# Antibody replacements against an Actinomycetospora DUF4177 domain-containing protein

The target is a DUF4177 domain-containing protein from Actinomycetospora, with the sequence MDACWEYATLEISAVGLDDGDAAAGERGDSAEWQIYAIGPSGELILEEYRPYRVAWARVYAEQLNRLGKQGWEVVAFAGPQNALVPSAPGLGVGTAPHVVETRFVLRRPAG

The starting antibody Fv, numbered sequentially along its heavy (H:) and light (L:) chains, is VH: QVQLVQSGAEVKKPGASVKVSCKASGYDFDLYYMHWVRQAPGQGLEWMGEIDDYDEYENYNEKFKSRVTMTRDTSTSTVYMELSSLRSEDTAVYYCARRNHSLSLDLWGQGTTVTVSS VL: DIQMTQSPSSLSASVGDRVTITCRASQGRRSYFAWYQQKPGKAPKLLIYSASKLQTGVPSRFSGSGSGTDFTFTISSLQPEDIATYYCQQFGSFTWTFGQGTKLEIK

Computed backbone of the complex, before any changes:
């Protein structure tokens, strides 16, 4: 059977996180989920933002189903994983802003 | 066809509540978020809030947060907006609008006129 | 939160004129601007999304540009059917914010 596939990527990231936000008492005001999907032609096919107060499991399910109902299926993923962001005072894990990201590769039959 | 059809005009007294419905057809209701936007007579557009497709999470304009409730009924592809403690300044046309995948409102209902008179 | 200033509030122009409407946001976080047309007694209609992308079925005389805090909507050659009120909209801080509107009339 000769399958012809087209591919997309989906990136879901939590940004604006640091332990200082929790210490300052207003977690979630500046933190957010960022969602980007890139289609087979390199075009942005999904761009979405969700407040960080929305649980990660709901964000993942929500965005995966939006793509899934368009025929996309997940074929690989990486994460969730921390990404270290440079800061001026040092490179310590507990003091640097963090990005937590998950990346997916999706496919569907090419039309 | 792809459309949003809203319930009919309402006349209410101050202090009452109104519940406006918006029925979607012609597209996959679960793929899109629904927004509510109102327009007072002779005035511009004012965003009221949105409701999600999966997690019952609502995101309301702070101005209305204490008085507005948005709900969904997936089995009928219908969203609802209820505004309580109505005031004369709530007299407006209320629109439902679908958010596309690029943060823009690409499909609008016909509007529902709500008149609040003392 | 984000404040939107749309200019002008009203505009009178002749058929064939180039028409320009601007919006300025108080904060320039993202380039997510949209432009809507509303004819009297009708619901708004999306014309431009993502600052510069033309919605399907919208004539090519409509265009948008800008970044940061300053965004521009242009009708390259005004037509009689373009009589409407035009609104800009931005997304920021989980809020959809509309400009005050520009009422466009034909001389």
């Amino acid at each position: 059977m000769d399958a012809c596939w087209e591919y997309a990527t989906l990136e879901i990231s939590a940004v604006g996180l640091d332990d200082g936000d929790a210490a300052a008492g207003e977690r979630g005001d500046s933190a957010e989920w960022q969602i980007y999907a890139i289609g087979p032609s390199g075009e942005l096919i999904l761009e979405e933002y969700r407040p960080y107060r929305v649980a990660w499991a709901r964000v993942y399910a929500e965005q995966l189903n939006r793509l899934g109902k368009q025929g996309w299926e997940v074929v690989a993923f990486a994460g969730p994983q921390n990404a270290l962001v440079p800061s001026a005072p040092g490179l310590g894990v507990g003091t640097a802003p963090h990005v937590v990201e998950t990346r997916f590769v999706l496919r569907r039959p090419a039309g | 066809q792809v459309q949003l059809v809203q319930s009919g005009a309402e006349v209410k007294k101050p202090g009452a509540s109104v519940k406006v419905s918006c029925k979607a057809s012609g597209y996959d209701f679960d793929l899109y978020y629904m927004h509510w936007v109102r327009q007072a007579p002779g005035q511009g557009l004012e965003w009221m809030g949105e409701i999600d497709d999966y997690d019952e999470y609502e995101n309301y304009n702070e101005k209305f947060k204490s008085r507005v409730t948005m709900t969904r009924d997936t089995s009928t592809s219908t969203v609802y907006m209820e505004l309580s403690s109505l005031r004369s300044e709530d007299t407006a046309v209320y629109y439902c609008a679908r958010r596309n995948h690029s943060l823009s409102l690409d499909l609008w209902g016909q509007g529902t006129t709500v008149t609040v008179s003392s | 939160d984000i404040q939107m200033t749309q200019s002008p509030s009203s505009l009178s122009a002749s058929v064939g004129d180039r028409v320009t409407i601007t919006c300025r946001a108080s904060q320039g976080r993202r380039s997510y601007f949209a432009w809507y047309q509303q004819k009297p007694g009708k619901a708004p209609k999306l014309l431009i999304y993502s600052a510069s992308k033309l919605q399907t079925g919208v004539p090519s005389r409509f265009s948008g540009s800008g970044s940061g805090t300053d965004f521009t909507f242009t009708i390259s050659s005004l037509q009689p059917e373009d009589i409407a009120t035009y609104y800009c909209q931005q997304f920021g801080s989980f809020t959809w914010t509309f400009g005050q509107g520009t009422k466009l009339e034909i001389k």

All structures and binding outcomes described here come from computation, and none has been measured.

## H:H101R and L:R30N

This candidate combines H:H101R in CDR-H3 with L:R30N in CDR-L1, and it is predicted to bind more weakly than the starting design. H:His101 lies against the target's Leu46 and Arg66, pairs its backbone with that of Glu47, and hydrogen-bonds to Arg66 and Gln70. L:Arg30 forms a salt bridge with the target's Glu32 and rests on Tyr49.

The candidate cannot be placed on the target reliably, so its new contacts are unknown. An arginine beside Arg66 could be repelled, and asparagine has no charge to offer Glu32, but either change could be responsible. The starting design remains the running best.

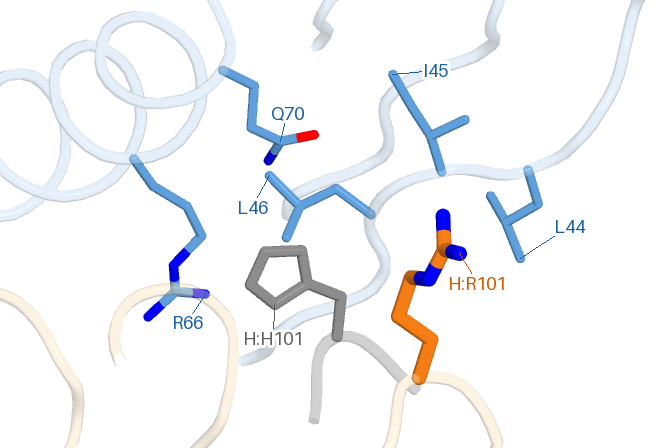
H:H101R is shown with target Leu44, Ile45, Leu46, Arg66 and Gln70, with the old side chain in gray, the new one in orange and the target's residues in blue. The close-ups each come from a single predicted structure, whose polar contacts are dashed; the discussion ignores those that don't recur across predictions.

## H:D55E

The replacement H:D55E, in CDR-H2, is predicted to stabilize the complex. H:Asp55 only grazes the target's Arg58, and the glutamate, with the same charge and an extra methylene, makes no lasting target contact. Elsewhere, H:Leu31 gains a backbone hydrogen bond to Arg66, while H:His101 loses its bond to Gln70. These small shifts do not clearly explain the gain. H:Glu55 is carried forward in the new running best.

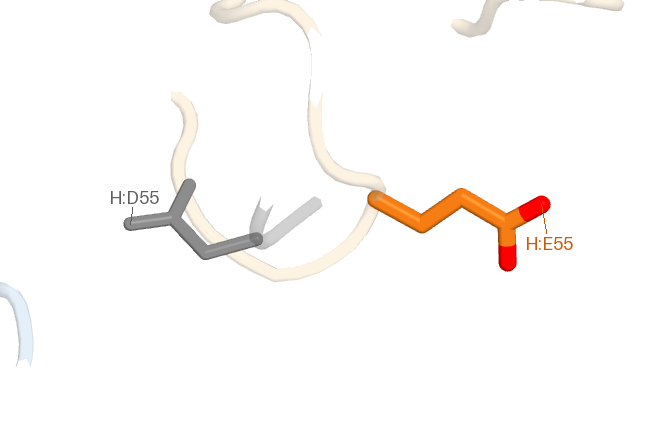
H:D55E is shown with the old binder laid onto the new pose, and no target residue is near enough to be drawn.

## H:L31Y

With H:L31Y in CDR-H1, the candidate is expected to be a weaker binder than the running best. H:Leu31 sits against Asn65, Arg66 and Lys69 on the target's helix, with its backbone hydrogen-bonded to Arg66. Tyrosine keeps Asn65 and Lys69 but loses hold of Arg66, and H:Leu103 comes away from the target's Glu48. The larger ring may seat the antibody a little differently in this background. Leucine stays.

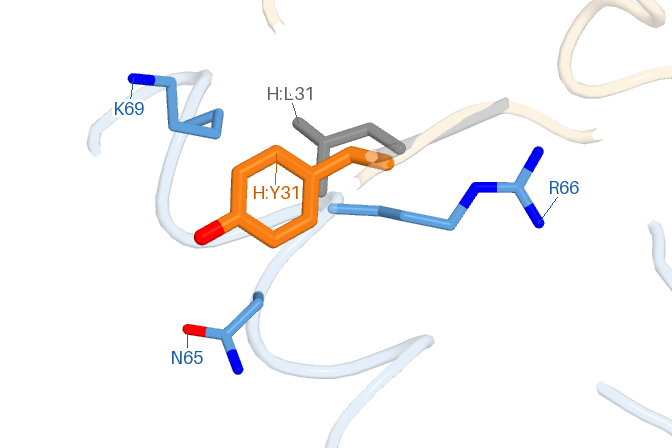
H:L31Y is shown with target Asn65, Arg66 and Lys69.

## H:D52E and L:F91Y

Pairing H:D52E in CDR-H2 with L:F91Y in CDR-L3 has a strongly negative predicted effect. In the running best, H:Asp52 forms salt bridges with the target's Arg50 and Arg58 while lying close to the like-charged Glu62. L:Phe91 packs against the target's Tyr49.

No dependable pose emerges. Both replacements look conservative, but a longer acid might press its charge toward Glu62, and an added hydroxyl might lack room or a partner near Tyr49. Their effects cannot be separated, and neither is kept.

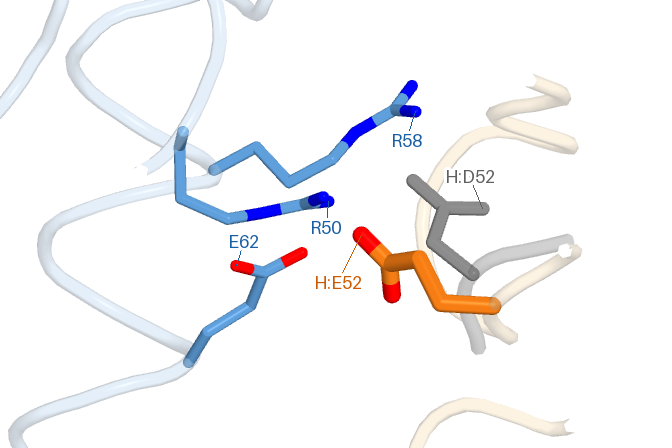
H:D52E is shown with target Arg50, Arg58 and Glu62, with the variant laid onto the earlier design's pose.

## H:L31Y and H:H101F

When H:L31Y is combined with H:H101F, predicted binding is about the same as for the running best. This time H:Tyr31 keeps all of leucine's contacts, including the backbone bond to the target's Arg66. H:Phe101 preserves the packing on Leu46 and Arg66 and the backbone pairing with Glu47, giving up only histidine's hydrogen bond to Arg66. In CDR-H2, H:Asp52 settles against Arg50 and H:Glu56 against Arg58.

Since H:L31Y alone is unfavorable in this background, phenylalanine appears to offset it. A nonpolar ring plausibly suits a site formed by a leucine and the long stem of an arginine. The running best is unchanged.

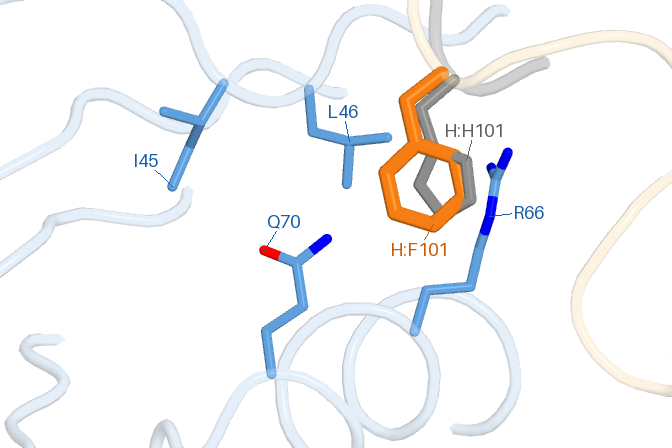
H:H101F is shown with target Ile45, Leu46, Arg66 and Gln70.

## H:L31Y and L:S93R

Here H:L31Y comes with L:S93R in CDR-L3, and the candidate is predicted to bind much worse. L:Ser93 has no regular contact with the target, whereas H:Leu31 lies on its helix. The candidate's placement is too uncertain to show what either new side chain does. Its loss exceeds that of H:L31Y alone, for reasons the contacts do not reveal, and the pair is dropped.

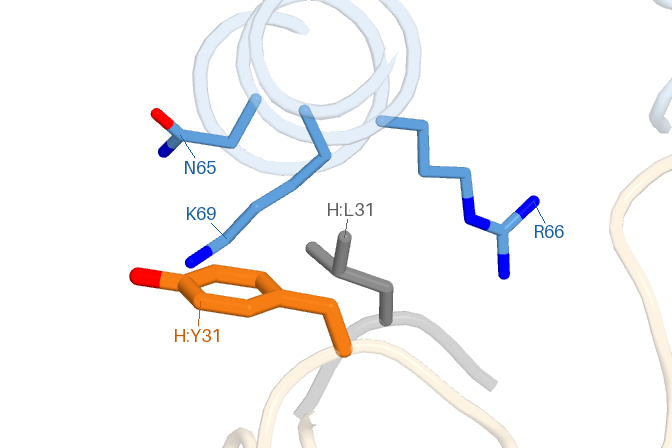
H:L31Y is shown beside target Asn65, Arg66 and Lys69.

## H:E56L, H:Y57R, H:S102G and L:R30L

The replacements H:E56L and H:Y57R in CDR-H2, H:S102G in CDR-H3 and L:R30L in CDR-L1 are together predicted to destabilize the complex severely. H:Glu56 and H:Ser102 merely brush the target's Arg58 and Glu47, respectively. The others have more to lose: H:Tyr57 covers Pro51, Arg53 and Val54, and L:Arg30 engages Glu32 and Tyr49.

There is no trustworthy pose to inspect. Arginine at H:57 would put positive charge near Arg53, leucine at L:30 cannot form a salt bridge, and glycine may loosen CDR-H3. Any of these could contribute, and the running best stands.

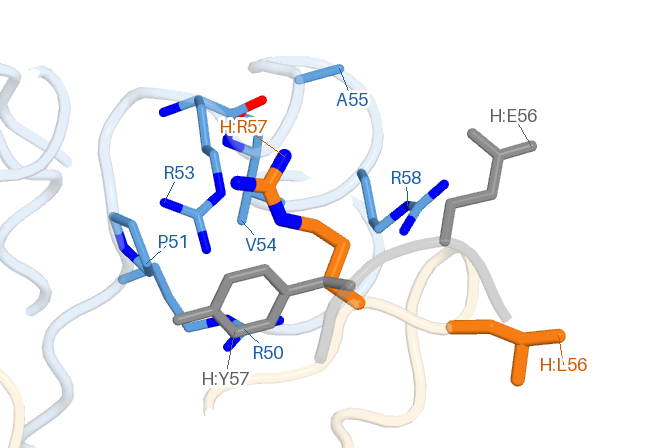
H:Y57R and H:E56L are shown with target Arg50, Pro51, Arg53, Val54, Ala55 and Arg58, with the variant laid onto the earlier design's pose.

## H:H101F and L:S93R

Combining H:H101F with L:S93R gives a candidate predicted to bind more tightly. Phenylalanine again keeps histidine's packing on the target's Leu46 and Arg66 and its backbone pairing with Glu47, without the hydrogen bond to Arg66. L:Arg93, like the serine before it, makes no persistent target contact. Meanwhile L:Arg29 gains a salt bridge with Glu32, and H:Asp53 is no longer close to the like-charged Glu62.

Histidine's hydrogen bonding thus seems dispensable when a ring still fills the site, although neither replacement has been tried alone. Both pass into the new running best.

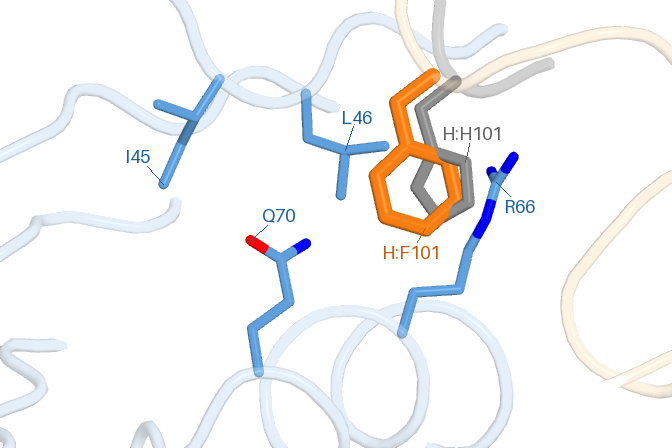
H:H101F is shown among target Ile45, Leu46, Arg66 and Gln70.

## H:L31Y with H:Phe101 and L:Arg93 in place

On the updated running best, the predicted effect of H:L31Y is negative. Tyrosine reproduces leucine's packing on the target's Asn65, Arg66 and Lys69, along with the backbone bond to Arg66. The contacts therefore do not account for the loss, and the earlier slip from Arg66 cannot be a general explanation. H:Leu31 is retained.

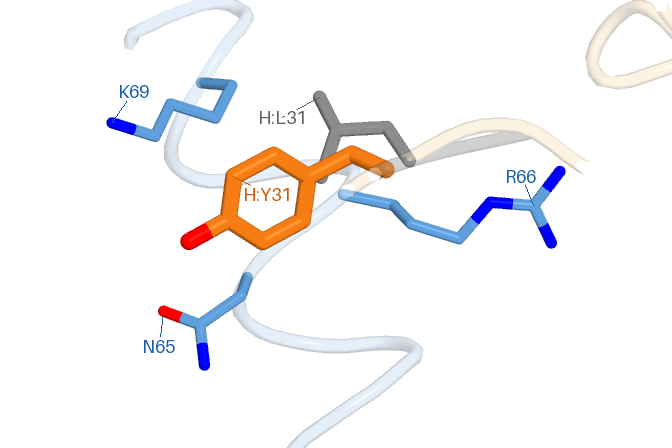
H:L31Y is shown next to target Asn65, Arg66 and Lys69.

## H:D53L and H:E56G

A candidate carrying H:D53L and H:E56G, both in CDR-H2, is expected to be a far weaker binder. Neither original acid holds a steady contact with the target, and the candidate has no convincing pose, so no particular lost contact explains the result. Removing these charges and introducing a flexible glycine might alter how the loop presents its neighboring residues. The running best does not change.

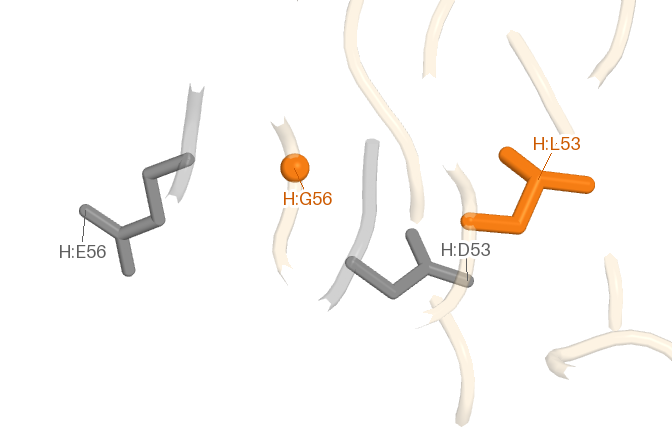
H:E56G and H:D53L are shown, with no target residue close enough to be drawn.

## L:R29I, L:R30K, L:F91L and L:F94Y

With L:R29I and L:R30K in CDR-L1, plus L:F91L and L:F94Y in CDR-L3, the antibody is predicted to bind worse. Isoleucine loses the salt bridge that L:Arg29 makes with the target's Glu32. L:Lys30 takes up that pairing and packs on Tyr49, whereas L:Arg30 in the running best hydrogen-bonds to Tyr36. L:Leu91 still touches Tyr49, as the phenylalanine does.

L:Phe94 spans the target's Glu32, Tyr49, Arg50 and Pro51. Tyrosine keeps Glu32 and Pro51 but leaves Tyr49 and Arg50, reaching instead to Asp29 and hydrogen-bonding to the backbone of Ala31. Its hydroxyl may draw the ring off the strand, though that is only one possible cause in this set. None of these replacements is kept.

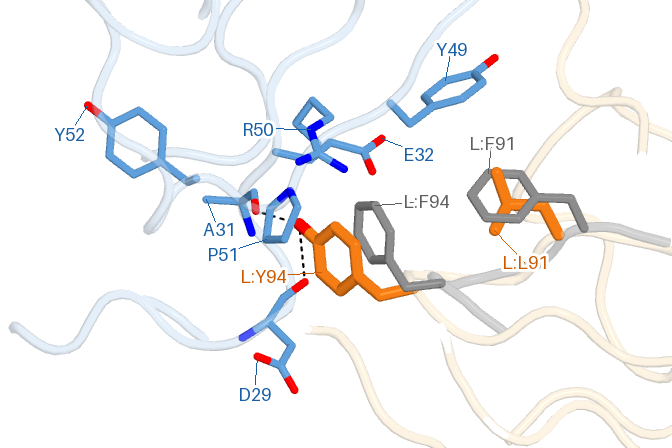
L:F94Y and L:F91L are shown with target Asp29, Ala31, Glu32, Tyr49, Arg50, Pro51 and Tyr52.

## H:L31Y and H:D53L

Together, H:L31Y and H:D53L are predicted to bind much more weakly than the running best. H:Leu31 lies on the target's helix and H:Asp53 has no stable target contact, but what their successors touch is unknown because the pose is unreliable. This is another large predicted loss involving H:D53L, which suggests that leucine is poorly tolerated in the loop as it stands. The pair is set aside.

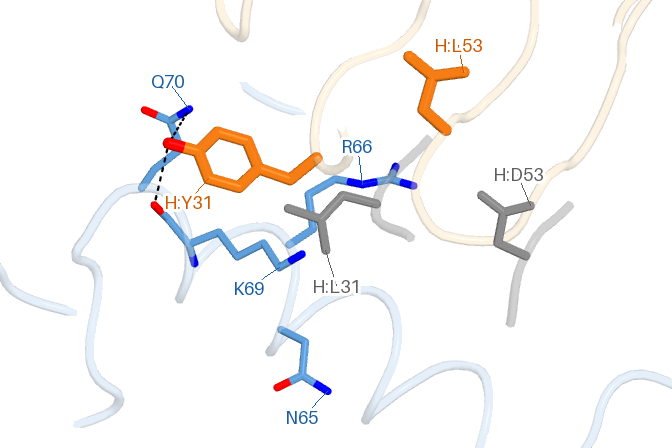
H:L31Y and H:D53L are shown with target Asn65, Arg66, Lys69 and Gln70.

## H:L103V

The single replacement H:L103V, in CDR-H3, is predicted to destabilize the complex greatly. H:Leu103 lies along the target's strand at Glu47, Glu48 and Tyr49, and with valine no well-defined pose is found. Valine is just as nonpolar in character, but it is shorter and branches next to the backbone. It probably either fails to reach the strand or disturbs the loop that also carries H:Phe101. The running best keeps leucine.

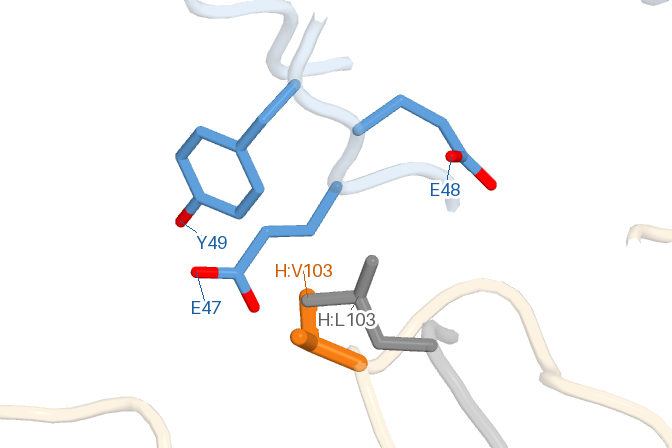
H:L103V is shown with target Glu47, Glu48 and Tyr49.

## H:L31Y, H:D52F, H:D53L and H:E56G

The candidate with H:L31Y, H:D52F, H:D53L and H:E56G is expected to be a stronger binder. H:Asp52 forms a salt bridge with the target's Arg50 but sits near the like-charged Glu62. Phenylalanine gives up the attraction and the repulsion alike, and packs against Arg50, Glu62 and Arg66. A neutral ring can lie on the stems of these long side chains whatever their charge.

H:Tyr31 keeps leucine's contacts, while H:Leu53 and H:Gly56, like the acids they replace, make no steady ones. Along the target's helix, H:Asp28 now touches Lys69, and H:Tyr54 packs on and hydrogen-bonds to Asn65. In exchange, H:Tyr33 loses its packing on Arg50 and its hydrogen bonds to Glu62 and Gln63.

Apart from H:D52F, all these replacements have appeared in candidates with large predicted losses. It is tempting to infer that H:Phe52 changes what the loops tolerate, but no candidate isolates it. The whole set is carried forward as the running best.

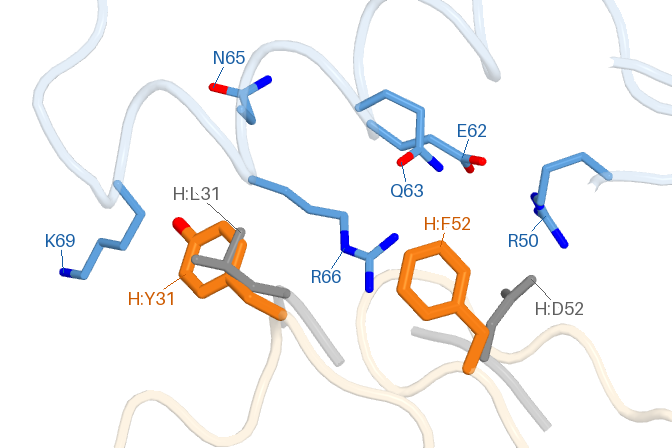
H:L31Y and H:D52F are shown with target Arg50, Glu62, Gln63, Asn65, Arg66 and Lys69.

## H:E55Q

For H:E55Q, the predicted effect is negative. In the remodelled CDR-H2, H:Glu55 forms salt bridges with the target's Arg50 and Arg58, despite the nearby Glu62. Glutamine packs on Arg58 and hydrogen-bonds to it, including through the backbone, but no longer engages Arg50. Because the side chains are almost the same shape, the comparison suggests that the charge is worth more than the repulsion from Glu62 costs. Glutamate stays.

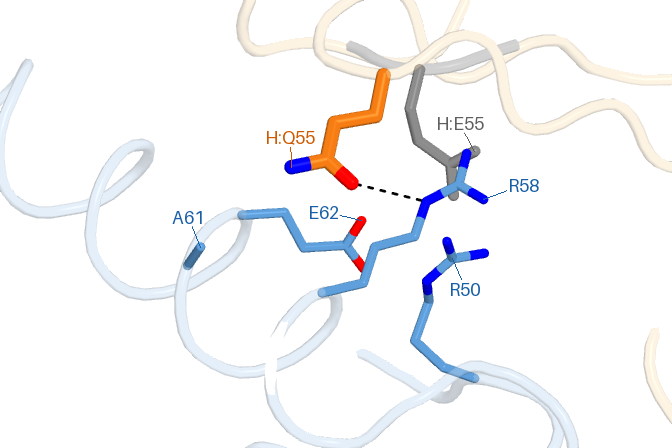
H:E55Q is shown with target Arg50, Arg58, Ala61 and Glu62.

## H:Y31W, H:E55K, L:R30Y and L:F91I

Introducing H:Y31W, H:E55K, L:R30Y and L:F91I yields a candidate predicted to bind far worse. In the running best, H:Tyr31 lies on the target's helix, H:Glu55 pairs with Arg50 and Arg58, and L:Arg30 is again paired with Glu32. Both L:Arg30 and L:Phe91 rest on Tyr49.

The candidate has no credible pose. Lysine would face the target's arginines with their own charge, and tyrosine at L:30 would forfeit a salt bridge. The bulkier tryptophan and the branched isoleucine may also fit poorly. The blame cannot be divided, and none is adopted.

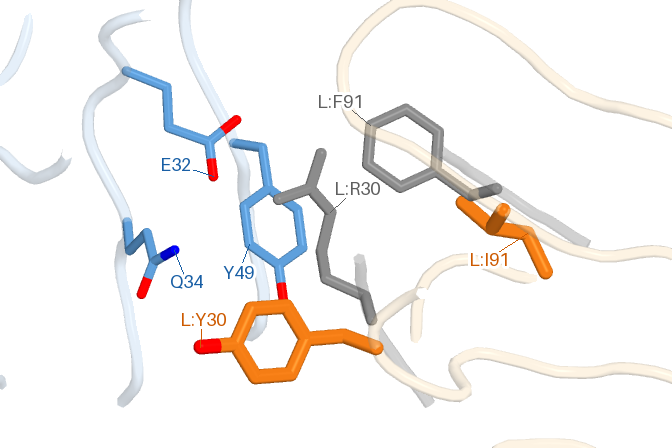
L:R30Y and L:F91I are shown with target Glu32, Gln34 and Tyr49, with the variant laid onto the earlier design's pose.

## H:E55R

The charge reversal H:E55R is predicted to bind much more weakly. Glutamate's salt bridges with the target's Arg50 and Arg58 disappear, leaving only a backbone hydrogen bond to Arg58. The disturbance spreads: H:Phe52 comes off Arg50, H:Arg99 ends up near the like-charged Arg66, and L:Arg30 loses both Glu32 and Tyr49.

In this background, predicted binding falls from acid to amide and falls further with a base, as one would expect beside the target's arginines. H:Glu55 remains in the running best.

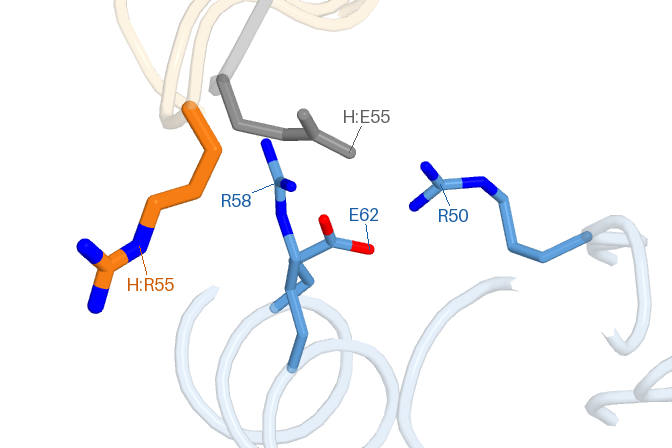
H:E55R is shown with target Arg50, Arg58 and Glu62.

## The resulting design

The best design overall carries H:L31Y, H:D52F, H:D53L, H:D55E, H:E56G, H:H101F and L:S93R. It is predicted to bind far better than the starting antibody, though confidence in its modelled interface is only moderate.

Its sequence is VH: QVQLVQSGAEVKKPGASVKVSCKASGYDFDYYYMHWVRQAPGQGLEWMGEIFLYEGYENYNEKFKSRVTMTRDTSTSTVYMELSSLRSEDTAVYYCARRNFSLSLDLWGQGTTVTVSS VL: DIQMTQSPSSLSASVGDRVTITCRASQGRRSYFAWYQQKPGKAPKLLIYSASKLQTGVPSRFSGSGSGTDFTFTISSLQPEDIATYYCQQFGRFTWTFGQGTKLEIK

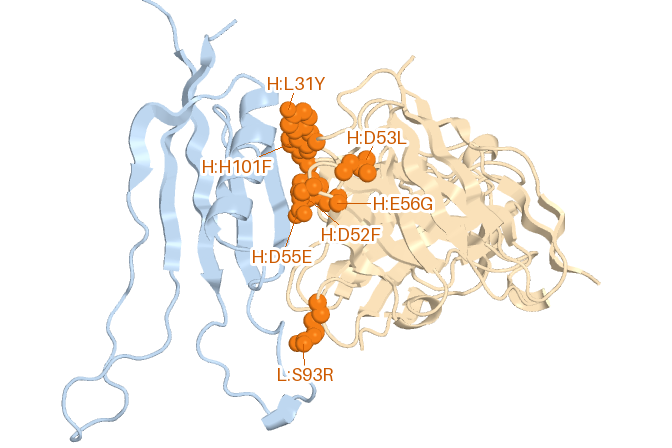
The whole final complex is shown with the target in pale blue, the binder in pale orange and the side chains that differ from the start as orange spheres.

## What this target wants from a binder

The predictions favor nonpolar and aromatic cover along the target's strand from Leu46 to Pro51. H:Phe101 packs on Leu46 and Arg66 while its backbone pairs with Glu47, and H:Leu103 reaches Glu47 and Tyr49. L:Phe91, L:Phe94 and H:Tyr57 cover the stretch from Tyr49 to Pro51. The evidence is most direct for leucine at H:103, since the others either changed only in combinations or were never improved upon alone.

Against the helix, the favored design presents rings: H:Phe52 among Arg50, Glu62 and Arg66, H:Tyr54 at Glu62 and Asn65, and H:Tyr31 at Asn65, Arg66 and Lys69. Tyrosine at H:31 belongs with the remodelled CDR-H2, as leucine is predicted to do better when that position alone is changed.

Around this packing, the predictions favor complementary charge, most clearly a glutamate at H:55 facing Arg50 and Arg58. The modelled interface also pairs H:Asp28 with Lys69, H:Arg99 with Glu48 (which H:Tyr33 also hydrogen-bonds), and L:Arg30 with Glu32.

They disfavor a neutral amide or, especially, a positive charge at H:55, and shortening H:103 to valine. Every candidate that removes the positive charge at L:30 is also predicted to bind worse, though always alongside other changes. H:D53L and H:E56G are favored only in the set that includes H:Phe52, so they should not be assumed to work without it.